# Side-chain requirements of a nanobody modelled against a DUF4440 protein

The starting design is a nanobody (VHH) that sits against a bacterial DUF4440 domain-containing protein, mainly through its CDR2.

Target sequence: MDDKGEIVELALAWAEAIVSNDAAAIGAFMADEWVIVGPDGATSRADFLALVASGDLAHDAMHGIGDARVETYGATALYTARMLNSGHFRGQAFTADEWTTDVFVRRGTRWHCVLSHVTGAT

Starting design: EVQLVESGGGLVQPGRSLTLSCAASGFTVSDRDVGWYRQAPGKQRELVAAIVFALRLYADSVKGRFTISRDNAKNSIYLQMNSLRPEDTALYYCAAETLPLSDGNDYWGQGTQVTVSS

This is the structural model for those sequences.
Amino acid sequence: MDDKGEIVELALAWAEAIVSNDAAAIGAFMADEWVIVGPDGATSRADFLALVASGDLAHDAMHGIGDARVETYGATALYTARMLNSGHFRGQAFTADEWTTDVFVRRGTRWHCVLSHVTGAT
Amino acid sequence: EVQLVESGGGLVQPGRSLTLSCAASGFTVSDRDVGWYRQAPGKQRELVAAIVFALRLYADSVKGRFTISRDNAKNSIYLQMNSLRPEDTALYYCAAETLPLSDGNDYWGQGTQVTVSS
Repeated sequence: MDDKGEIVELALAWAEAIVSNDAAAIGAFMADEWVIVGPDGATSRADFLALVASGDLAHDAMHGIGDARVETYGATALYTARMLNSGHFRGQAFTADEWTTDVFVRRGTRWHCVLSHVTGAT
Repeated sequence: EVQLVESGGGLVQPGRSLTLSCAASGFTVSDRDVGWYRQAPGKQRELVAAIVFALRLYADSVKGRFTISRDNAKNSIYLQMNSLRPEDTALYYCAAETLPLSDGNDYWGQGTQVTVSS
């Protein structure tokens, strides 16, 4: 399997972990320095996982819409996809439709996400 | 003293747009989860849109029509409501909610009425 195929499988597995709402399983895909960046700023790995661990944020579904774009540059990979996701925030149902780029870096034998950037699809 | 003051509600025809504003004082809007909630007569209060850290969350019923935003310079939160429908009729509240590691207090405005009718 080439690097692009590996990144696609990794992104799918990460989405499954997110829907499991298991903070440890989700965190296994994220580098220590990971942040998610959107129009309102950045959220750290620790803060994101705390939302999951407390149950304040839970995902019920996460699916790519259409084709994903994968670009590799040696030990760096960019995964861009339109992601439809849903869940609950403090018991209130939500959906999000976002273009997401995940930046993965290979350190040793494994890829970890160091950055996710999101913008609203509509 | 913490205050959230909503404005921008009113009576509008279906298909029109409306912008709600929420001016915050006594705290910095970037330091909390912020959002818009609504309550129609005889219904429970429901989430409309929220900003939680860098995440933007929307109720399925408003996805693609409503946009939440934040202006840190004005310490304000906005809700742009496009393609309004009669079922969007409700009292709309701005809220600043406790982050997992903050002081544990939630703050609510008094609400602004939106009525969508012919």

Residues are numbered sequentially along each chain, not by an antibody scheme. CDR2 lies across the target's P39–G41 loop, the helix carrying D47 and L51, and strand residues including T43, F89 and T95. CDR1 and CDR3 meet at target R90, while the framework reaches target D40, Q92 and T95.

All structures and changes in binding described here are computed, and none has been checked by experiment. Each step is compared with the incumbent, the best design up to that point.

## 1. V52→Y

V52 in CDR2 rests against target L51 and F89. Replacing it with tyrosine is predicted to weaken binding greatly, so valine stays. The variant cannot be placed reliably on the target, possibly because a phenol ring is too large for the space between these hydrophobic residues.

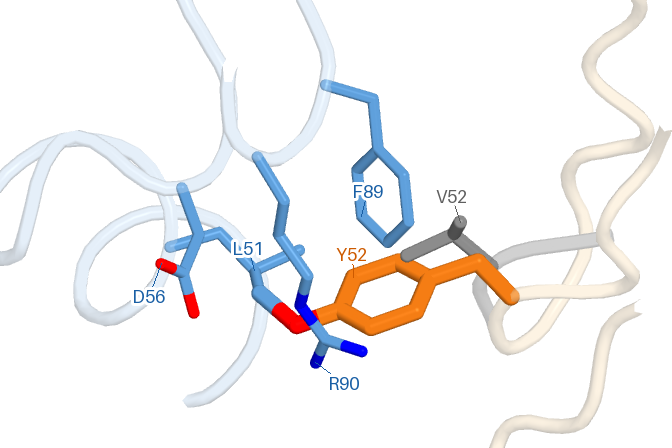
V52→Y, with the old side chain in gray, the new one in orange, and target L51, D56, F89 and R90 in blue. These views use one predicted model apiece and draw its polar contacts as dashes; a bond that most other predictions lack is treated as absent in the text.

## 2. R56→L and L57→V

Binder R56 lies against target P39 and D40, forming a salt bridge with the latter, and binder L57 contacts target F89 and F94. With leucine and valine in their places, the design ranks far worse and is set aside. No dependable pose emerges. Loss of the charge and shortening of the hydrophobic side chain are both plausible causes.

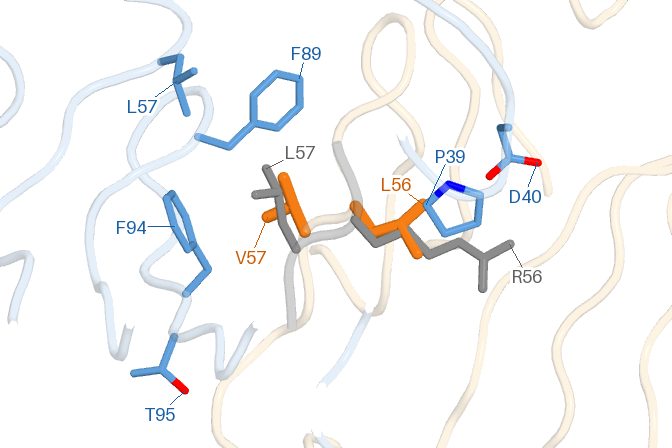
R56→L and L57→V, with target P39, D40, F89 and F94 among the residues shown.

## 3. T98→N

T98 in CDR3, which makes a backbone hydrogen bond with target R90, becomes asparagine. Predicted binding is essentially unchanged, and the incumbent stands. The bond persists, as expected of one that need not involve the threonine side chain, and binder P100 picks up a contact with target S54.

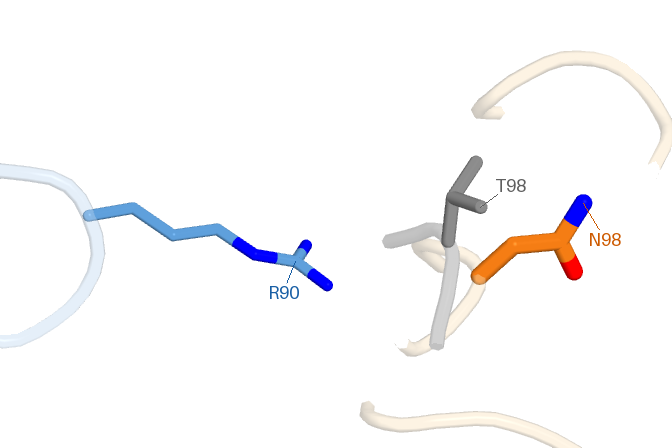
T98→N beside target R90.

## 4. T98→Q

The same threonine, with its backbone bond to target R90, now becomes glutamine. The variant ranks about level with the incumbent and is not adopted. Q98 only grazes R90, which suggests that the hydrogen bond contributes little.

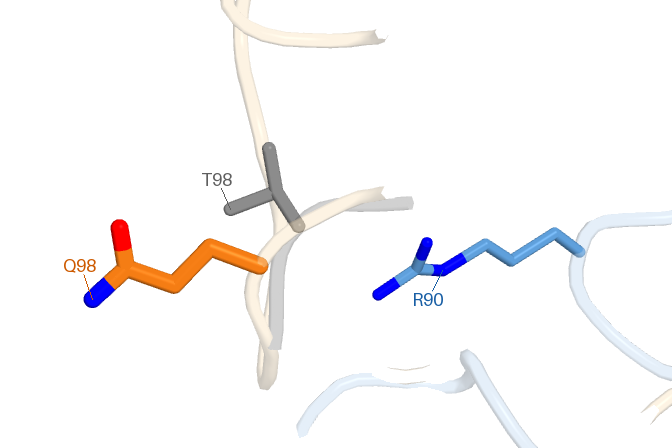
T98→Q beside target R90.

## 5. F53→P

Proline replaces F53, a CDR2 residue that covers target T43, D47 and L51. Predicted binding is much weaker, and phenylalanine is retained. The model finds no convincing arrangement for the complex. Proline offers less nonpolar surface and restricts the backbone, either of which could unseat CDR2.

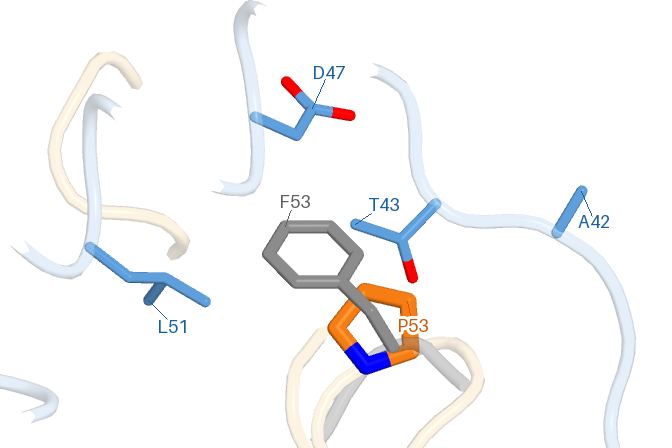
F53→P with target A42, T43, D47 and L51.

## 6. I51→H

Binder I51, in contact with target D40, becomes histidine. The ranking hardly moves, so isoleucine remains. H51 forms a hydrogen bond to D40, but its benefit may be offset by the cost of taking both polar groups out of water.

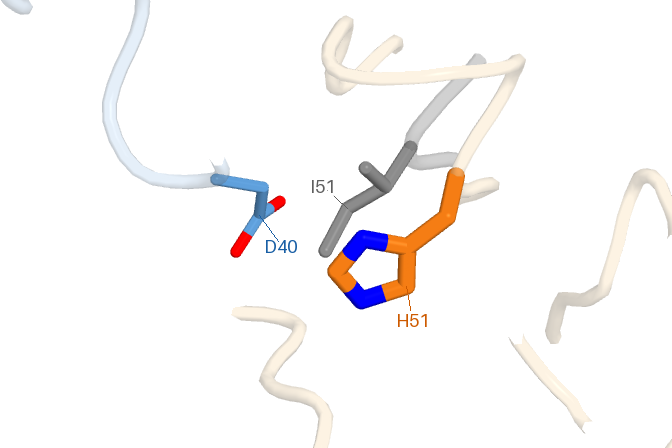
I51→H next to target D40.

## 7. I51→L and P100→L

Leucine replaces both binder I51, which touches target D40, and P100 in CDR3, which touches target L51. The pair is predicted to weaken binding and is dropped. The resulting pose is too uncertain for contacts to explain the loss, and neither substitution can be singled out.

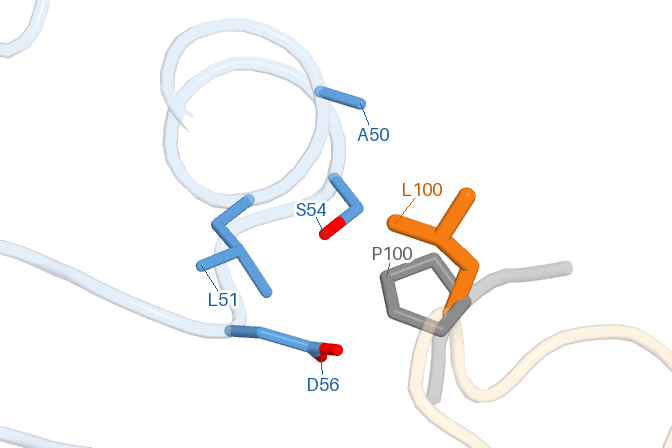
P100→L with target A50, L51, S54 and D56.

## 8. F53→M

Binder F53, lying over target T43, D47 and L51, becomes methionine. This variant is predicted to bind much more tightly and becomes the incumbent.

M53 touches the same target residues. Nearby, binder A54 gains contact with target I36 and binder Y58 adds a backbone hydrogen bond with target T95, while binder V52 loses contact with target L51. A flexible, unbranched side chain probably fits between strand and helix better than a rigid ring does, letting the rest of CDR2 settle.

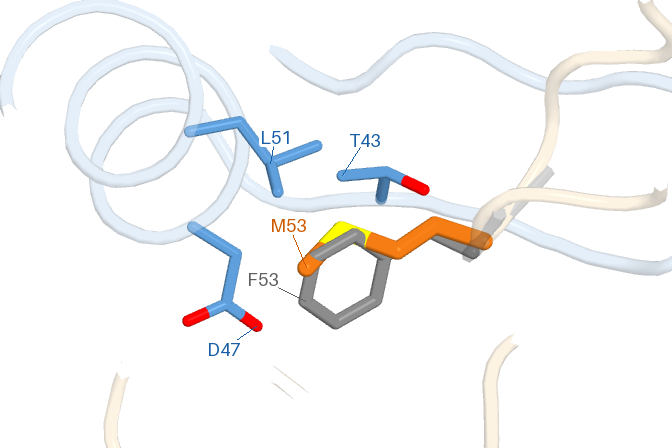
F53→M against target T43, D47 and L51.

## 9. L57→T and E97→M

Binder L57 sits on target F89 and F94, and E97 in CDR3 lies along target R90 in a salt bridge. When they become threonine and methionine, the modelled interface deteriorates sharply, and neither substitution is kept. No reliable pose is obtained. Reduced cover of the aromatic patch, loss of the charge pair, or both could be responsible.

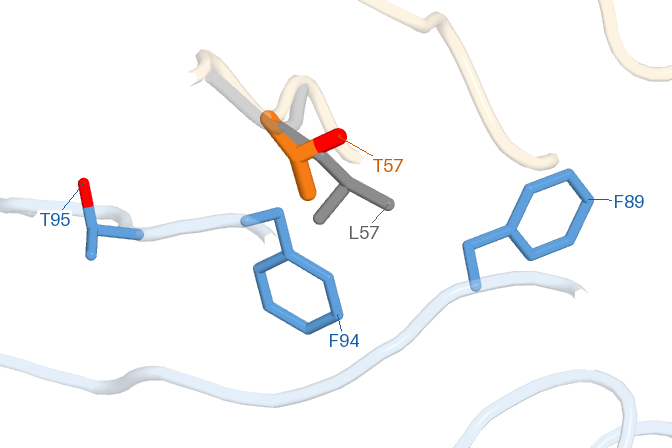
L57→T in the binder, with target F89, F94 and T95.

## 10. D33→N

D33 in CDR1 forms a salt bridge with target R90, and asparagine preserves its shape without its charge. The substitution is predicted to strengthen binding and is carried forward alongside M53.

N33 gives up the salt bridge and only brushes target F89, so the contacts do not explain the gain. One possibility is that, with binder E97 already paired to R90, another carboxylate here costs more to desolvate than it returns.

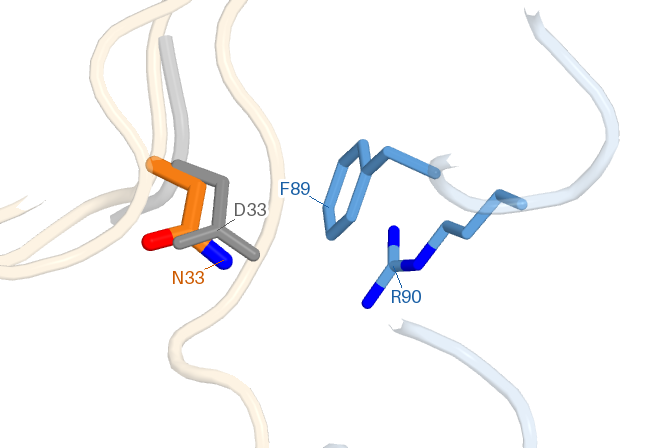
D33→N near target F89 and R90.

## 11. R56→W

Tryptophan replaces binder R56, which contacts target P39 and pairs its charge with target D40. The design ranks far worse, leaving the incumbent in place.

W56 still reaches P39 but cannot form the salt bridge. Binder R70 trades its hydrogen bond to the D40 backbone for a salt bridge with that residue, and binder A54 loses contact with target I36. R70 apparently cannot make up for an arginine at position 56.

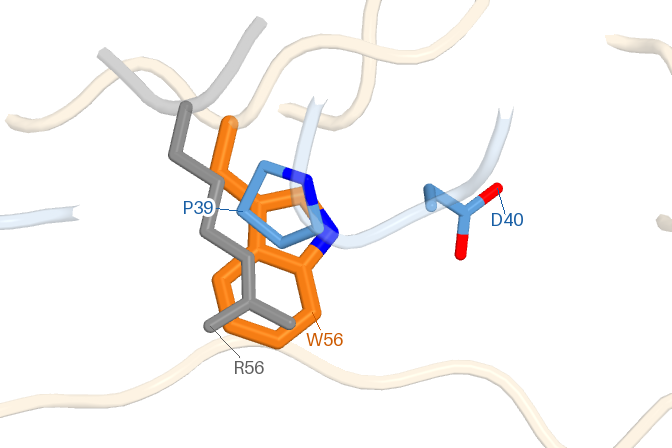
R56→W at target P39 and D40.

## 12. R56→F

The same arginine, partner to target P39 and D40, becomes phenylalanine. Predicted binding is again much weaker, and R56 stays.

F56 lies against both residues, and binder R70 switches as in step 11. Binder L55 gains contact with target L57, while binder A54 loses target A42. That rings of different sizes both fare so poorly points to the missing charge as the likely cause.

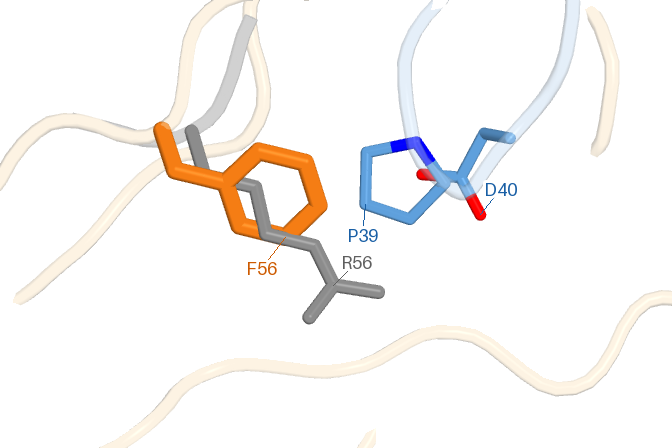
R56→F at target P39 and D40.

## 13. L55→K

Binder L55 makes only glancing contact with target I36, F48 and L57. A lysine here is predicted to weaken binding severely and is not retained.

K55 forms a hydrogen bond with target N85 and a salt bridge with target E98, while binder A54 loses target A42. The new polar contacts presumably fail to repay the cost of bringing a charge into largely hydrophobic surroundings.

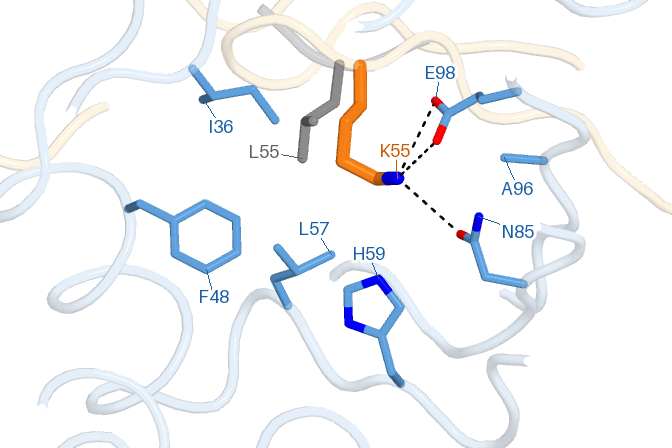
L55→K among target I36, F48, L57, N85 and E98.

## 14. I51→L and L57→D

Binder I51, beside target D40, becomes leucine, and binder L57, on target F89 and F94, becomes aspartate. The variant ranks far worse and is discarded. Its position on the target is uncertain. A carboxylate would be expected to suit the phenyl rings poorly, although I51→L may share responsibility.

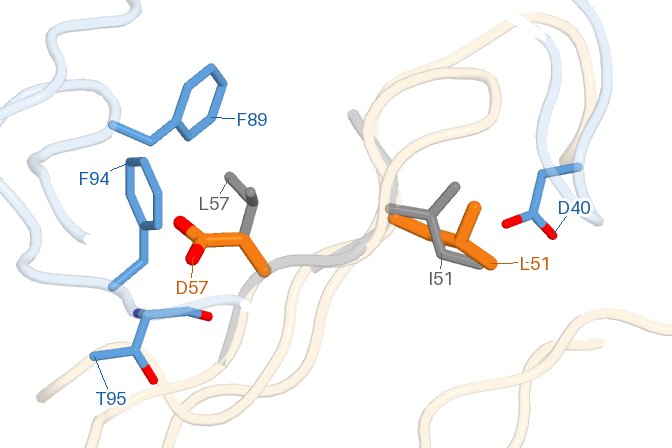
Binder L57→D and I51→L, laid onto the earlier design's pose, with target D40, F89, F94 and T95.

## 15. Y58→N and P100→I

Binder Y58, held to target T95 by backbone hydrogen bonding, becomes asparagine, and binder P100, on target L51, becomes isoleucine. The result is predicted to bind more weakly, so the incumbent stands.

N58 keeps the backbone-to-backbone bond with T95 but loses the additional bond gained in step 8. I100 reaches target A50 as well as L51. Binder A54 loses target I36, and binder R70 loses its bond to the target D40 backbone. These losses may outweigh the added helix contact, but the substitutions cannot be judged separately.

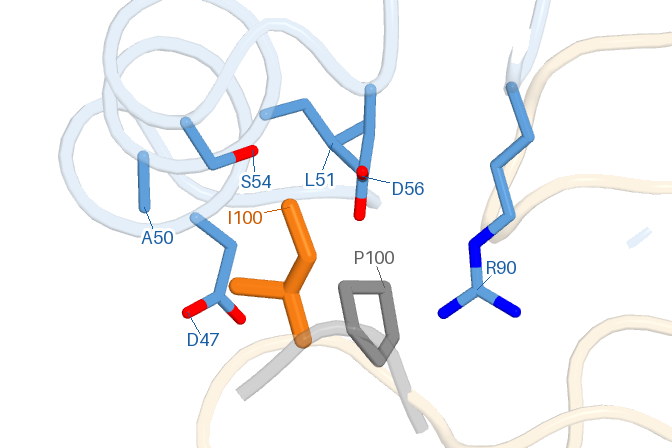
P100→I with target D47, A50, L51, S54, D56 and R90.

## 16. M53→F

Binder M53, in contact with target T43, D47 and L51, returns to phenylalanine, now with N33 present. The modelled interface deteriorates markedly, and methionine is kept.

The ring touches the same residues. Binder L55 gains target F48, and binder R70 loses its bond to the target D40 backbone. Together with step 8, this suggests that the shape of the side chain matters even when its contact partners stay the same.

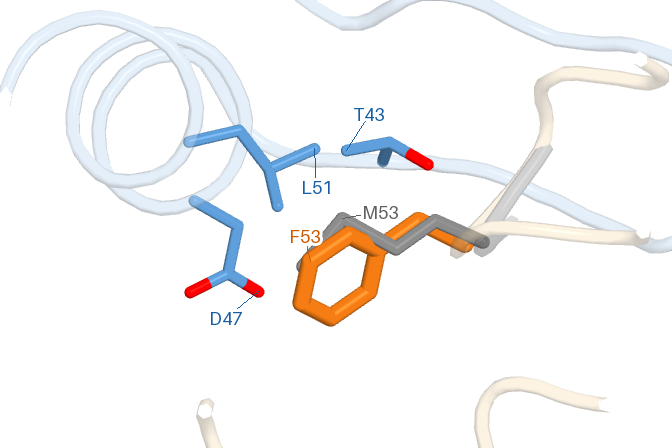
M53→F against target T43, D47 and L51.

## 17. T98→P and P100→L

In CDR3, T98, by now only skimming target R90, becomes proline, and P100, on target L51, becomes leucine. The design ranks better, and both substitutions enter the incumbent.

P98 remains at the margin of R90, while L100 covers target A50 and L51. Binder L101 now lies against target D56 and R90 and makes a backbone hydrogen bond with D56. Moving the proline may reshape the loop so that L101 can engage. The gain belongs to the pair, since larger aliphatic residues at position 100 accompany losses in steps 7 and 15.

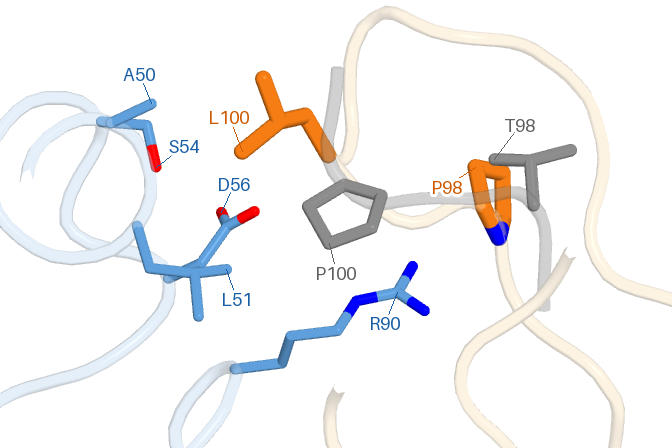
T98→P and P100→L with target A50, L51, S54, D56 and R90.

## 18. M53→R and A54→N

Arginine replaces binder M53 on target T43, D47 and L51. Asparagine replaces binder A54, which touches target I36 and A42 and has a backbone hydrogen bond with T43. Predicted binding is far weaker, and the pair is rejected.

R53 keeps the same neighbours and adds a salt bridge with D47. N54 leaves I36 for target D40 and G41, hydrogen bonding to T43 and the A42 backbone. Binder L55 gains target F48, but binder Y58 loses a bond with target T95. Larger polar side chains may disturb the close fit of CDR2, though their separate effects are unknown.

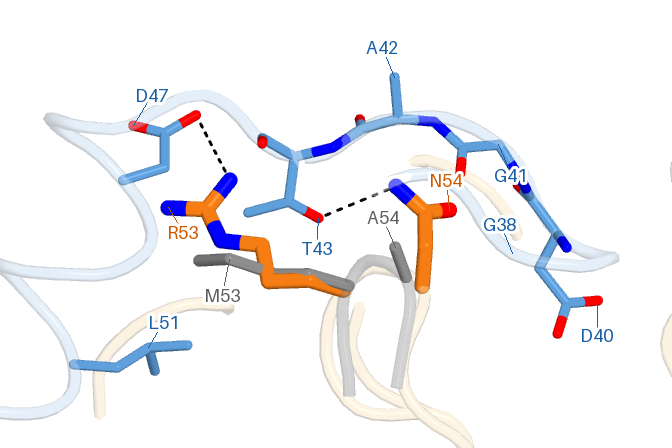
M53→R and A54→N with target D40, G41, A42, T43, D47 and L51.

## 19. R56→A and L101→W

Binder R56, which touches target P39 and forms a salt bridge with D40, becomes alanine. Binder L101, which engages target D56 and R90, becomes tryptophan. The variant is predicted to bind much more weakly and does not replace the incumbent.

A56 scarcely reaches P39, and W101 makes no consistent contact with the target. Binder A54 gains a backbone bond with target D40 and contact with G41, and binder L55 gains target I36, while binder Y58 loses a bond with target T95. The lost salt bridge is a likely contributor, given steps 11 and 12, but the disengaged position 101 may also matter.

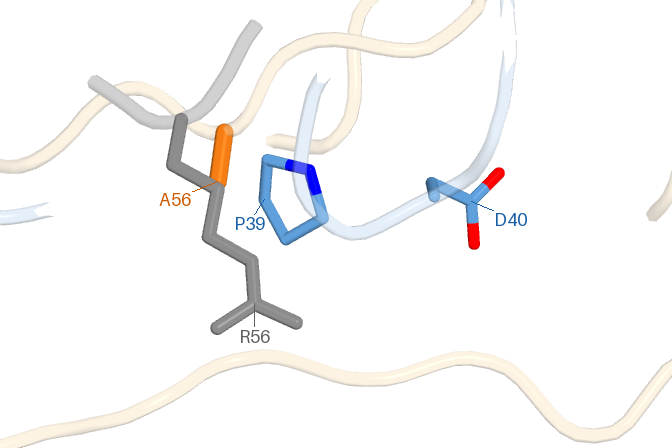
R56→A at target P39 and D40.

## The best design and what the target favors

The best design is the incumbent from step 17, carrying D33→N, F53→M, T98→P and P100→L. It ranks far better than the start, and its interface is predicted with confidence.

Final design: EVQLVESGGGLVQPGRSLTLSCAASGFTVSDRNVGWYRQAPGKQRELVAAIVMALRLYADSVKGRFTISRDNAKNSIYLQMNSLRPEDTALYYCAAEPLLLSDGNDYWGQGTQVTVSS

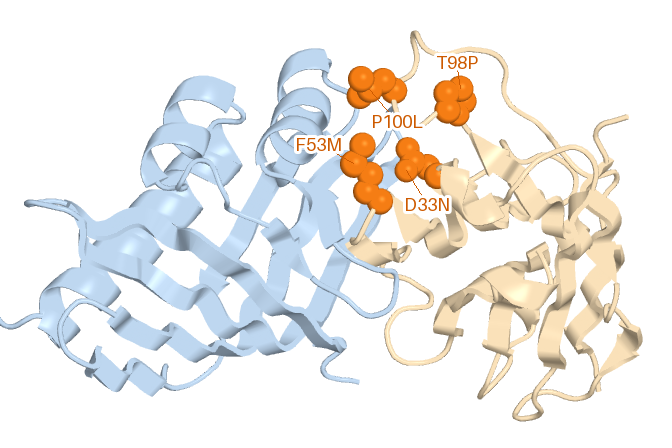
The final complex, with the target in pale blue, the binder in pale orange, and side chains that differ from the start as orange spheres.

The predictions favor an interface carried by CDR2. The clearest preferences are a flexible, nonpolar methionine at binder position 53, against target T43, D47 and L51, and an arginine at 56, paired with target D40. A compact valine at 52 and a hydrophobic leucine at 55 are also preferred. Paired substitutions suggest, less firmly, keeping a small residue at 54, leucine at 57 over target F89 and F94, and tyrosine at 58 where the backbone meets target T95.

Around this core, the predictions favor neutral asparagine at binder position 33, in a design where binder E97 and D106 supply the salt bridges to target R90. They also favor binder P98 and L100 together, with L101 reaching target D56 and R90. Histidine at 51 and amide side chains at 98 are tolerated without evident benefit.

The changes to avoid in the binder are tyrosine at 52, proline or phenylalanine at 53, lysine at 55 and loss of the positive charge at 56. Added hydrogen bonds and salt bridges are not in themselves a sign of stronger predicted binding, especially where they replace nonpolar contacts in CDR2.